# Mutating a nanobody against a GYD domain-containing protein

The target is a GYD domain-containing protein from Actinomycetes.

Target sequence: MYISIVLWNLKDSEATVESLREYLRDYAVDAFSTLKGMRMKTWFADSEKGYWGAVYLWDGVNMENPLSVSRAIELIGYPPTTTSVFAVEAIAEGVSVIESFAGVGRAFEEASATDPVGESA

Starting nanobody, numbered sequentially along the chain: EVQLVESGGGLVQPGGSLRLSCAASGFTFSSYYMSWVRQAPGKGLEWIGRISDDGKAYYNPSLKSLVTISRDNSKNTLYLQMNSLRAEDTATYYCARLDWMVEGLDYWGQGTTVTVSS

Here is the predicted structure of the unmutated complex.
């Protein structure tokens, strides 16, 4: 298994952490939910410093290229500023009160009267 | 061992066209997405677009109508077609490989310079 980390410094982009929440809510979370060989993708940000990125957890086999579904490069206007890949040494699955990660995150806080579902492809 | 070598740059008149090439070696070219990037004198890097391993291209929206990215996997070559060139298209043009796992540019060519001037 592998972890990959991608990070943008948004300094030179018209995109903001706030504007990218629409991308996450309306497209990316759904599009990446069917990506093969990816166990989990977590997006993170710092709105004040203008950083935006993601962590992938990869199976290491039968992996689908995330560039087939990502639109982040086009929206931001450049590829990630910093990228890293690490082998997984261990995972701890803790005890959490969160039953499902569906709809979790700041991208869903302002729009969450109903989850946007199934825009046709 | 990964090598990317751009060619086809030079002086061109406004309104002209130019096709840049990038010869790739030292890796399985047909398995990688590729990208073009440019840098105008005294400016930052500007991403032009990317192309999938099977030839589907995605562009910077501001350049979409001006450029065409293509590839020939049998020749390990990436292409950038530029039409209706303007003075602001004067830049050094770089070929770069996209690492599919991290969505980042991991290897760059030395660049080829395009000058648009009468």
């Amino acid at each position: 298994m592998y972890i990959s980390i991608v990070l943008w410094n948004l300094k030179d982009s018209e995109a903001t952490v706030e504007s990218l929440r629409e991308y996450l809510r309306d497209y990316a979370v759904d599009a990446f939910s069917t990506l093969k060989g990816m166990r989990m993708k977590t997006w993170f940000a710092d709105s004040e410093k203008g950083y935006w990125g993601a962590v992938y957890l990869w199976d290491g086999v039968n992996m689908e290229n995330p560039l087939s579904v990502s639109r982040a490069i086009e929206l931001i206007g450049y590829p990630p500023t910093t990228t890293s890949v690490f082998a997984v040494e261990a995972i701890a699955e803790g005890v959490s009160v969160i039953e499902s990660f569906a709809g979790v995150g700041r991208a869903f806080e302002e729009a969450s009267a109903t989850d946007p579902v199934g825009e046709s492809a | 061992e990964v090598q990317l070598v751009e060619s086809g740059g030079g002086l061109v008149q406004p309104g002209g066209s130019l096709r840049l090439s990038c010869a790739a070696s030292g890796f399985t070219f047909s398995s990688y997405y590729m990208s073009w990037v440019r840098q105008a004198p005294g400016k930052g890097l500007e991403w032009i677009g990317r192309i999938s391993d099977d030839g589907k291209a995605y562009y910077n929206p501001s350049l979409k109508s001006l450029v065409t990215i293509s590839r020939d996997n049998s020749k390990n070559t990436l292409y950038l077609q530029m039409n209706s060139l303007r003075a602001e298209d004067t830049a050094t043009y770089y070929c770069a490989r996209l690492d599919w796992m991290v969505e980042g540019l991991d290897y760059w060519g030395q660049g080829t310079t395009v000058t648009v001037s009468s």

All structures and binding changes here are computed from predicted interfaces, not measured.

## Arg50→Phe

Arg50, in the binder's CDR2, hydrogen-bonds to the backbone of target Leu67 and Ser70 and forms a salt bridge with Glu74, despite lying near the target's like-charged Arg71. Does Arg50→Phe give the target a stronger partner than the reference, the best design so far and here the starting nanobody?

No, the prediction is a weaker one. The candidate cannot be placed reliably on the target, probably because a phenyl ring offers neither charge nor hydrogen-bond donors.

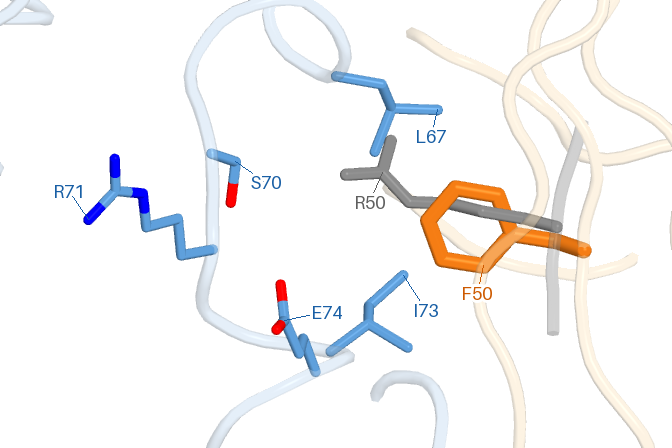
Arg50→Phe, with the old side chain in gray, the new one in orange, and target Leu67, Ser70, Arg71, Ile73 and Glu74 in blue. In every panel, a dashed line is a polar contact in that particular model; the discussion ignores those that don't recur across predictions.

## Arg50→Met

Methionine is long and flexible, like the arginine that reaches target Leu67, Ser70 and Glu74. Does Arg50→Met improve or worsen binding?

It worsens predicted binding, and no dependable bound arrangement emerges. Flexibility apparently cannot make up for the missing polar tip.

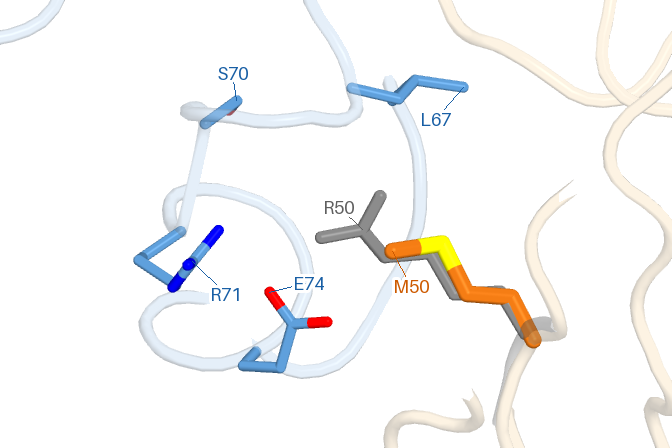
Arg50→Met, laid onto the earlier design's pose, beside target Leu67, Ser70, Arg71 and Glu74.

## Arg50→Lys

This mutation puts an amine in place of the guanidinium group that engages the target's backbone and Glu74. Which direction does binding move with Arg50→Lys?

It stays about flat in the model, so the reference keeps arginine. Lysine preserves the salt bridge and the hydrogen bonds to Leu67 and Ser70, suggesting that a long, positive donor is what matters. Elsewhere, binder Met101 loses target Met63, and binder Val102 loses target Val85.

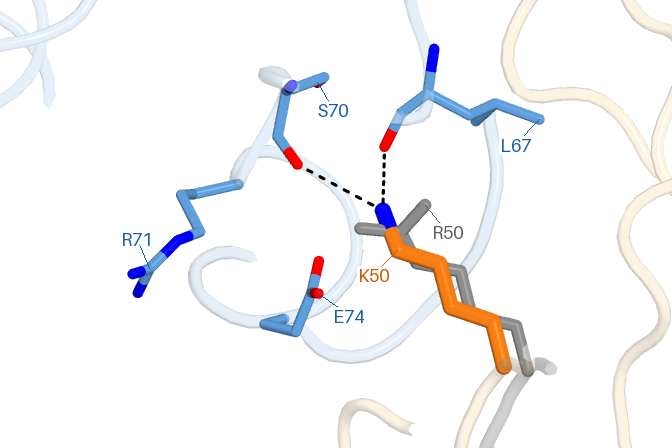
Arg50→Lys with target Leu67, Ser70, Arg71 and Glu74.

## Tyr33→Ser

In the binder's CDR1, Tyr33 rests against Asn65 and Leu67 of the target. What happens to binding if we go with Tyr33→Ser?

Binding is predicted to weaken, and the candidate's placement becomes uncertain. Serine is probably too short to cover Leu67 as the ring does.

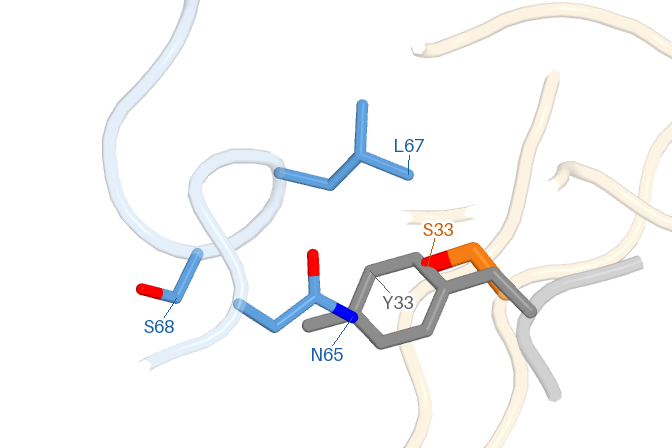
Tyr33→Ser with target Asn65, Leu67 and Ser68.

## Glu103→Met

Glu103, in the binder's CDR3, hydrogen-bonds to target Tyr56 and Ser70 and lies against Leu67 and Pro80. Is the Glu103→Met candidate a poorer binder than the reference?

No, it is modelled as roughly equivalent, and glutamate stays. Methionine gives up the hydrogen bonds but contacts target Leu67, Ser70, Ile73 and Pro80. In these partly hydrophobic surroundings, nonpolar packing may repay the loss.

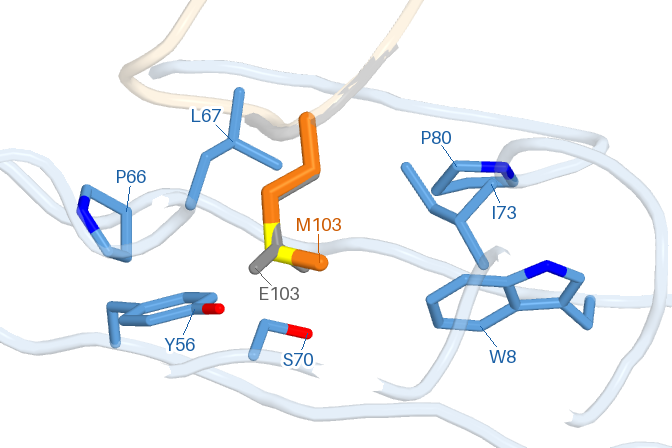
Glu103→Met among target residues including Tyr56, Leu67, Ser70, Ile73 and Pro80.

## Tyr33→His

Histidine puts a smaller ring where binder Tyr33 meets target Asn65 and Leu67. Where does Tyr33→His belong: stronger binder, weaker binder or no change?

It is a stronger binder by prediction and becomes the reference. His33 keeps Leu67 but not Asn65, and binder Met101 loses target Met63. These losses do not explain the gain, though a compact polar ring may simply fit more comfortably.

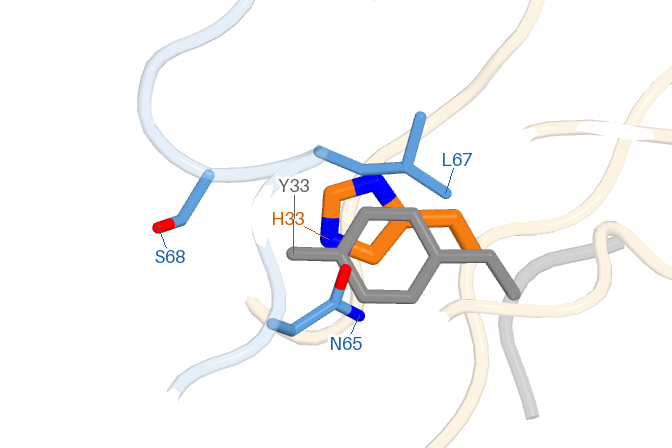
Tyr33→His with target Asn65, Leu67 and Ser68.

## Val102→Thr

The binder's Val102, in CDR3, touches target strand residues Thr83 and Val85. Does Val102→Thr give the target a stronger partner than the reference?

Yes, a stronger one is predicted, and Thr102 joins His33 in the reference. Threonine keeps only the Thr83 contact. It has nearly valine's shape, so its hydroxyl may be better suited than a methyl group to the polar surface around Thr83.

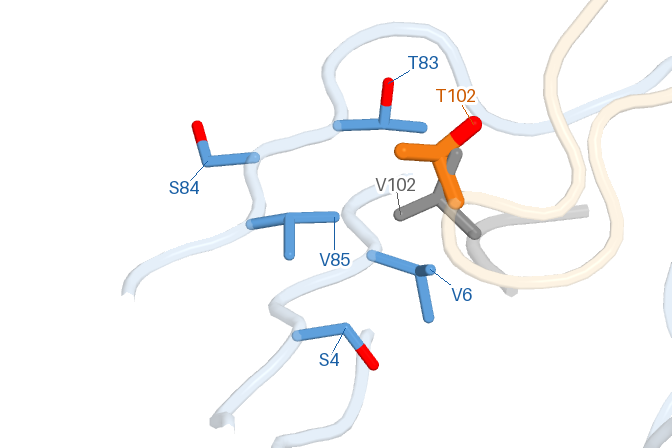
Val102→Thr with target Ser4, Val6, Thr83, Ser84 and Val85.

## Thr102→Leu

Binder Thr102 now sits against target Thr83, and leucine is larger and wholly nonpolar. Does Thr102→Leu improve or worsen binding?

It worsens computed binding. Leucine spreads across target Thr83, Ser84 and Val85, while neighboring binder Glu103 loses target Pro80. The extra bulk may push the loop out of position, so touching more residues need not mean fitting better.

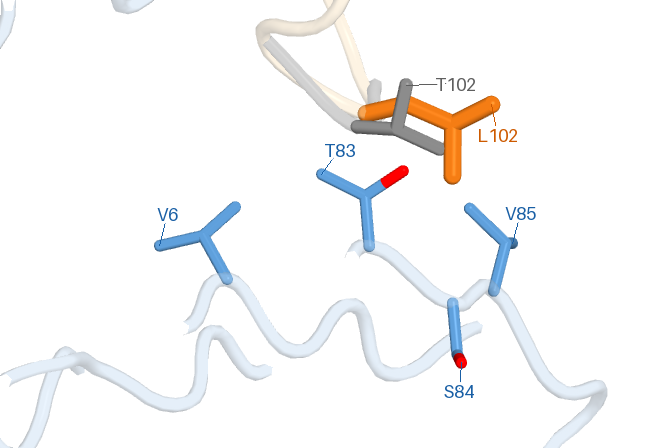
Thr102→Leu with target Val6, Thr83, Ser84 and Val85.

## Arg50→Ser

Binder Arg50 still links the target's Leu67 and Ser70 backbone with Glu74. Which direction does binding move with Arg50→Ser?

Predicted binding moves sharply downward. Ser50 makes no lasting contact, and binder Tyr58 comes away from target Arg71. Serine can donate a hydrogen bond, but it is uncharged and presumably cannot reach arginine's partners.

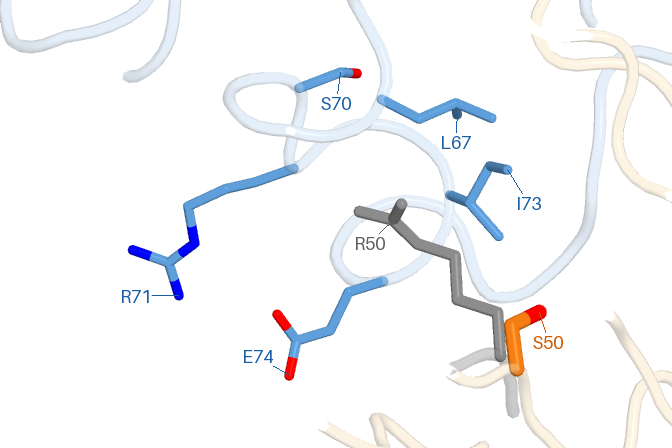
Arg50→Ser with target Leu67, Ser70, Arg71, Ile73 and Glu74.

## His33→Trp

Binder His33 leans on target Leu67, and tryptophan offers a larger aromatic surface. What happens to binding with His33→Trp?

It becomes much weaker in the model. Trp33 contacts target Leu67 and Ser68, and binder Glu103 gains a hydrogen bond to target Ser70. However, binder Trp47 loses target Gly77, and binder Tyr58 loses target Arg71 and Glu74. The bulky ring plausibly tilts the nanobody away from that part of the site.

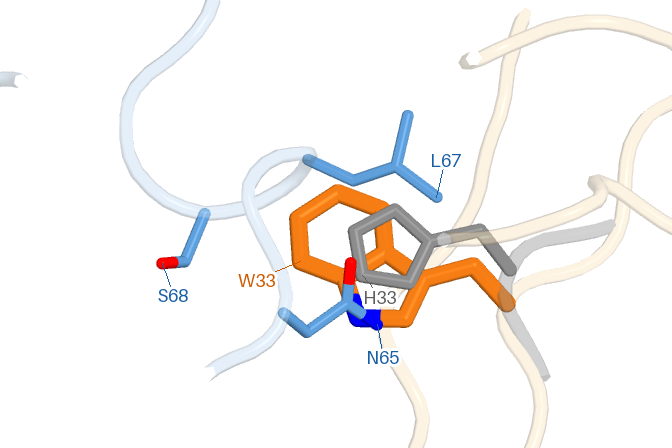
His33→Trp with target Asn65, Leu67 and Ser68.

## Leu105→Val

Late in the binder's CDR3, Leu105 meets Pro79 of a target loop. Is the Leu105→Val candidate a poorer binder than the reference?

Yes, it is expected to be poorer. Val105 has no consistent contact with the target, although binder Arg50 gains packing against target Glu74. Valine, one carbon shorter, seems unable to span the gap to the proline ring.

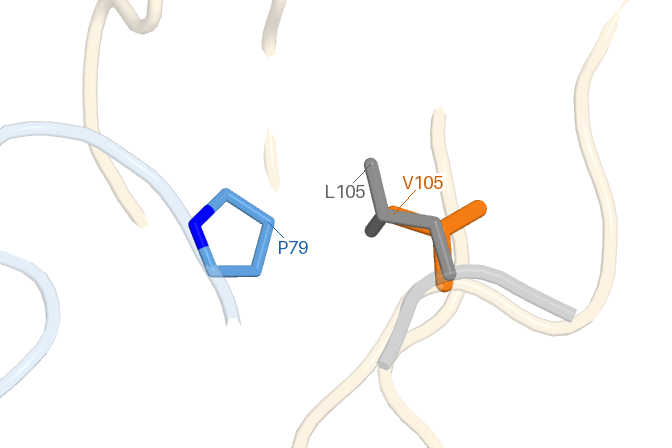
Leu105→Val with target Pro79.

## Leu98→Ile

The binder's Leu98, in CDR3, makes a hydrophobic contact with target Leu67. Should Leu98→Ile be sorted as a stronger binder, a weaker binder or no change?

It sorts as a weaker binder in the prediction. Ile98 still touches Leu67, so the contacts offer no explanation. Branching next to the backbone may restrict how the side chain settles.

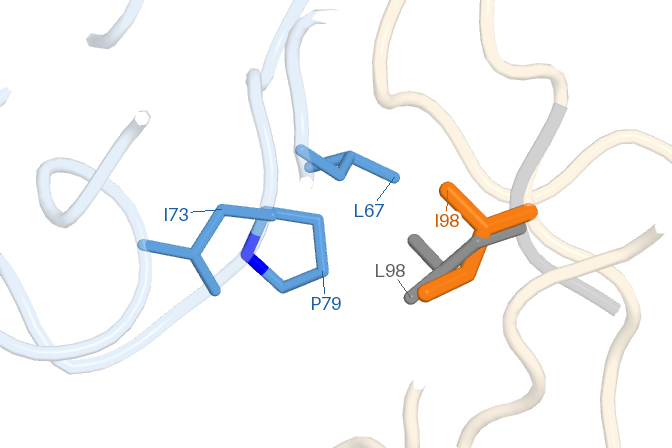
Leu98→Ile with target Leu67, Ile73 and Pro79.

## Leu98→Val

Valine shortens the binder side chain that faces target Leu67. Does Leu98→Val give the target a stronger partner than the reference?

No, a far weaker one is predicted, even though the Leu67 contact survives. Valine branches as isoleucine does but has less reach, so looser packing could account for the larger loss.

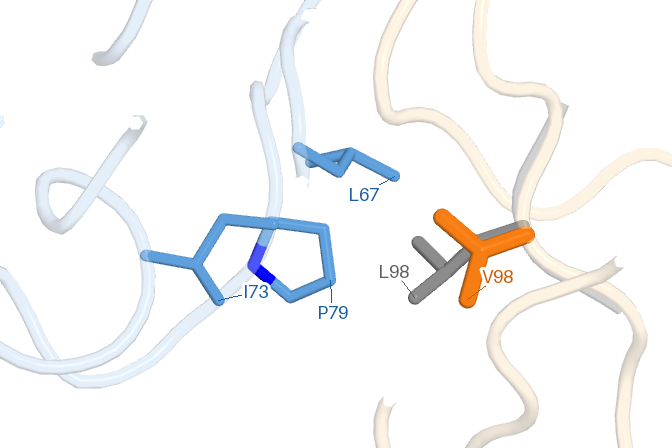
Leu98→Val with target Leu67, Ile73 and Pro79.

## Asp99→Leu

Asp99, in the binder's CDR3, only grazes target Leu67. Does Asp99→Leu improve or worsen binding?

It greatly worsens modelled binding. Leu99 finds no stable partner on the target, while binder Glu103 gains a hydrogen bond to target Ser70. Neither change explains so large a drop. Aspartate may help hold CDR3 in shape.

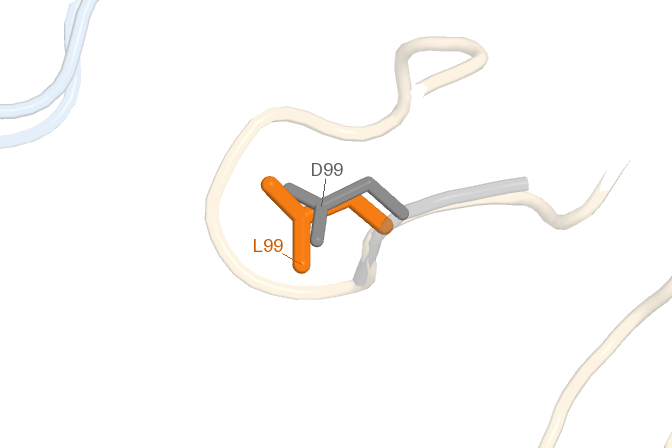
Asp99→Leu, with no target residue near enough to be drawn.

## Trp100→Ile

Binder Trp100, also in CDR3, lies across target Met63, Asn65 and Pro66 in the starting complex and keeps these contacts in the reference. Which direction does binding move with Trp100→Ile?

It moves downward in the prediction. Isoleucine retains only Asn65, which suggests that the broad indole ring is useful for covering this stretch of the target.

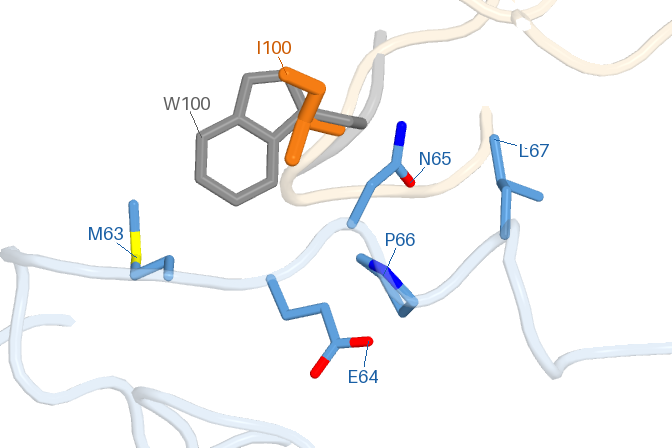
Trp100→Ile with target Met63, Glu64, Asn65, Pro66 and Leu67.

## Leu98→Met

Methionine offers an unbranched chain where binder Leu98 meets target Leu67. What happens to binding if we go with Leu98→Met?

Predicted binding improves, and the reference now carries Met98 along with His33 and Thr102. The partner is still Leu67, so the difference is probably one of fit. A longer, flexible chain may mold to this surface better than branched leucine, isoleucine or valine.

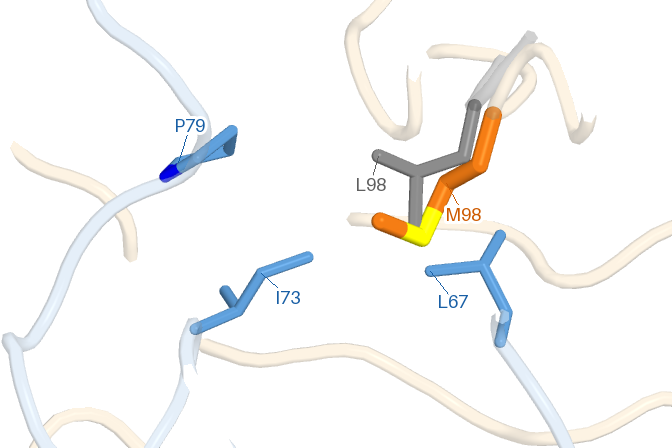
Leu98→Met with target Leu67, Ile73 and Pro79.

## Gly104→Lys

Gly104, in the binder's CDR3, makes only marginal contact with target Pro80. Is the Gly104→Lys candidate a poorer binder than the reference?

No, it is computed to be about equivalent, and glycine stays. Lysine just brushes target Thr83. Binder Trp100, Met101 and Glu103 gain contacts with target Trp58, Met63 and Val6, respectively, but Met101 loses its backbone hydrogen bond to target Ser4. The gains and the loss may cancel.

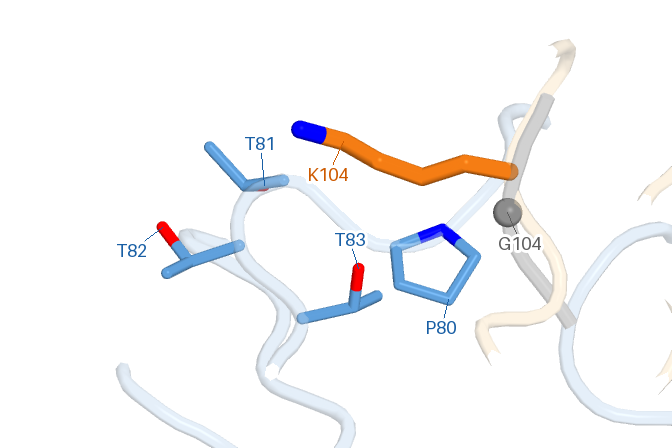
Gly104→Lys with target Pro80, Thr81, Thr82 and Thr83.

## Thr102→Gln

Glutamine is polar like binder Thr102, which contacts target Thr83, but it is longer. Which bin suits Thr102→Gln: stronger binder, weaker binder or no change?

The model makes it a weaker binder. Gln102 reaches target Val85 as well as Thr83. Together with the valine and leucine results, this suggests that the position favors a side chain both small and polar.

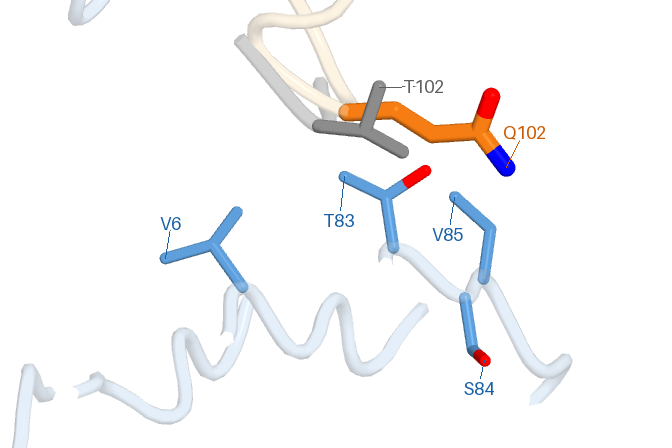
Thr102→Gln with target Val6, Thr83, Ser84 and Val85.

## Arg50→Leu

Leucine places a hydrophobic group where binder Arg50 bonds with target Leu67, Ser70 and Glu74. Does Arg50→Leu give the target a stronger partner than the reference?

No, the prediction is a much weaker one, with no trustworthy placement on the target. As with phenylalanine and methionine, the likely cause is the loss of the salt bridge and hydrogen bonds.

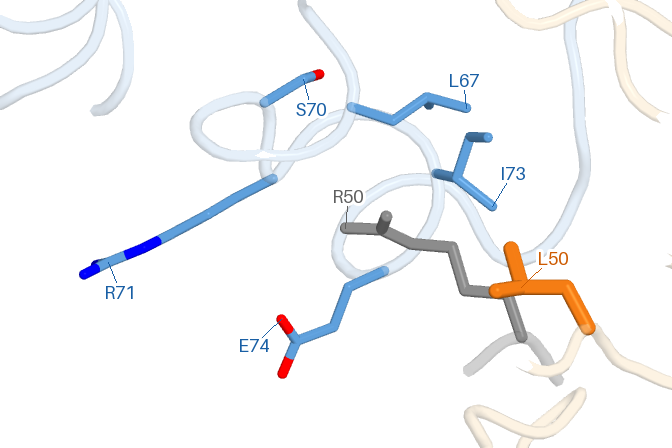
Arg50→Leu with target Leu67, Ser70, Arg71, Ile73 and Glu74.

## Tyr33→His, Leu98→Met and Val102→Thr together

The best design overall carries these three mutations. It is predicted to bind far better than the starting nanobody, and its interface is modelled with confidence.

Final sequence: EVQLVESGGGLVQPGGSLRLSCAASGFTFSSYHMSWVRQAPGKGLEWIGRISDDGKAYYNPSLKSLVTISRDNSKNTLYLQMNSLRAEDTATYYCARMDWMTEGLDYWGQGTTVTVSS

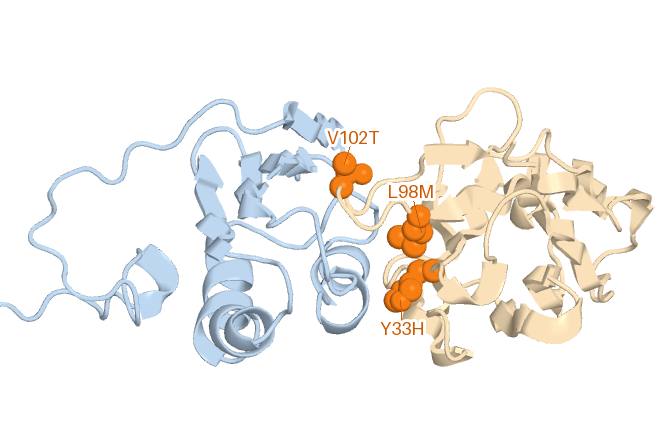
The whole final complex, with the target in pale blue, the binder in pale orange, and the changed side chains His33, Met98 and Thr102 as orange spheres.

## What this target wants from a binder

The predictions favor a long, positive hydrogen-bond donor at binder position 50, either arginine or lysine, to engage target Glu74 and the backbone of Leu67 and Ser70. Against the side chain of Leu67, they favor a compact ring at binder position 33 and a flexible, unbranched hydrophobic residue at 98.

Along the rest of CDR3, they favor Asp99, a broad ring at 100, small polar Thr102 against target Thr83, and leucine's reach from 105 to target Pro79. Position 103 accepts glutamate or methionine, and 104 accepts glycine or lysine.

Binder Met101 contacts target Tyr2, Ser4, Trp58 and Val85, while binder Trp47, Tyr58, Asn60 and Pro61 meet the target between Arg71 and Pro79. These positions are not mutated here, so their preferences remain open.

The predictions argue against uncharged residues at 50, very small or very large ones at 33, branching next to the backbone at 98, leucine at 99, longer side chains at 102, and smaller ones at 100 or 105.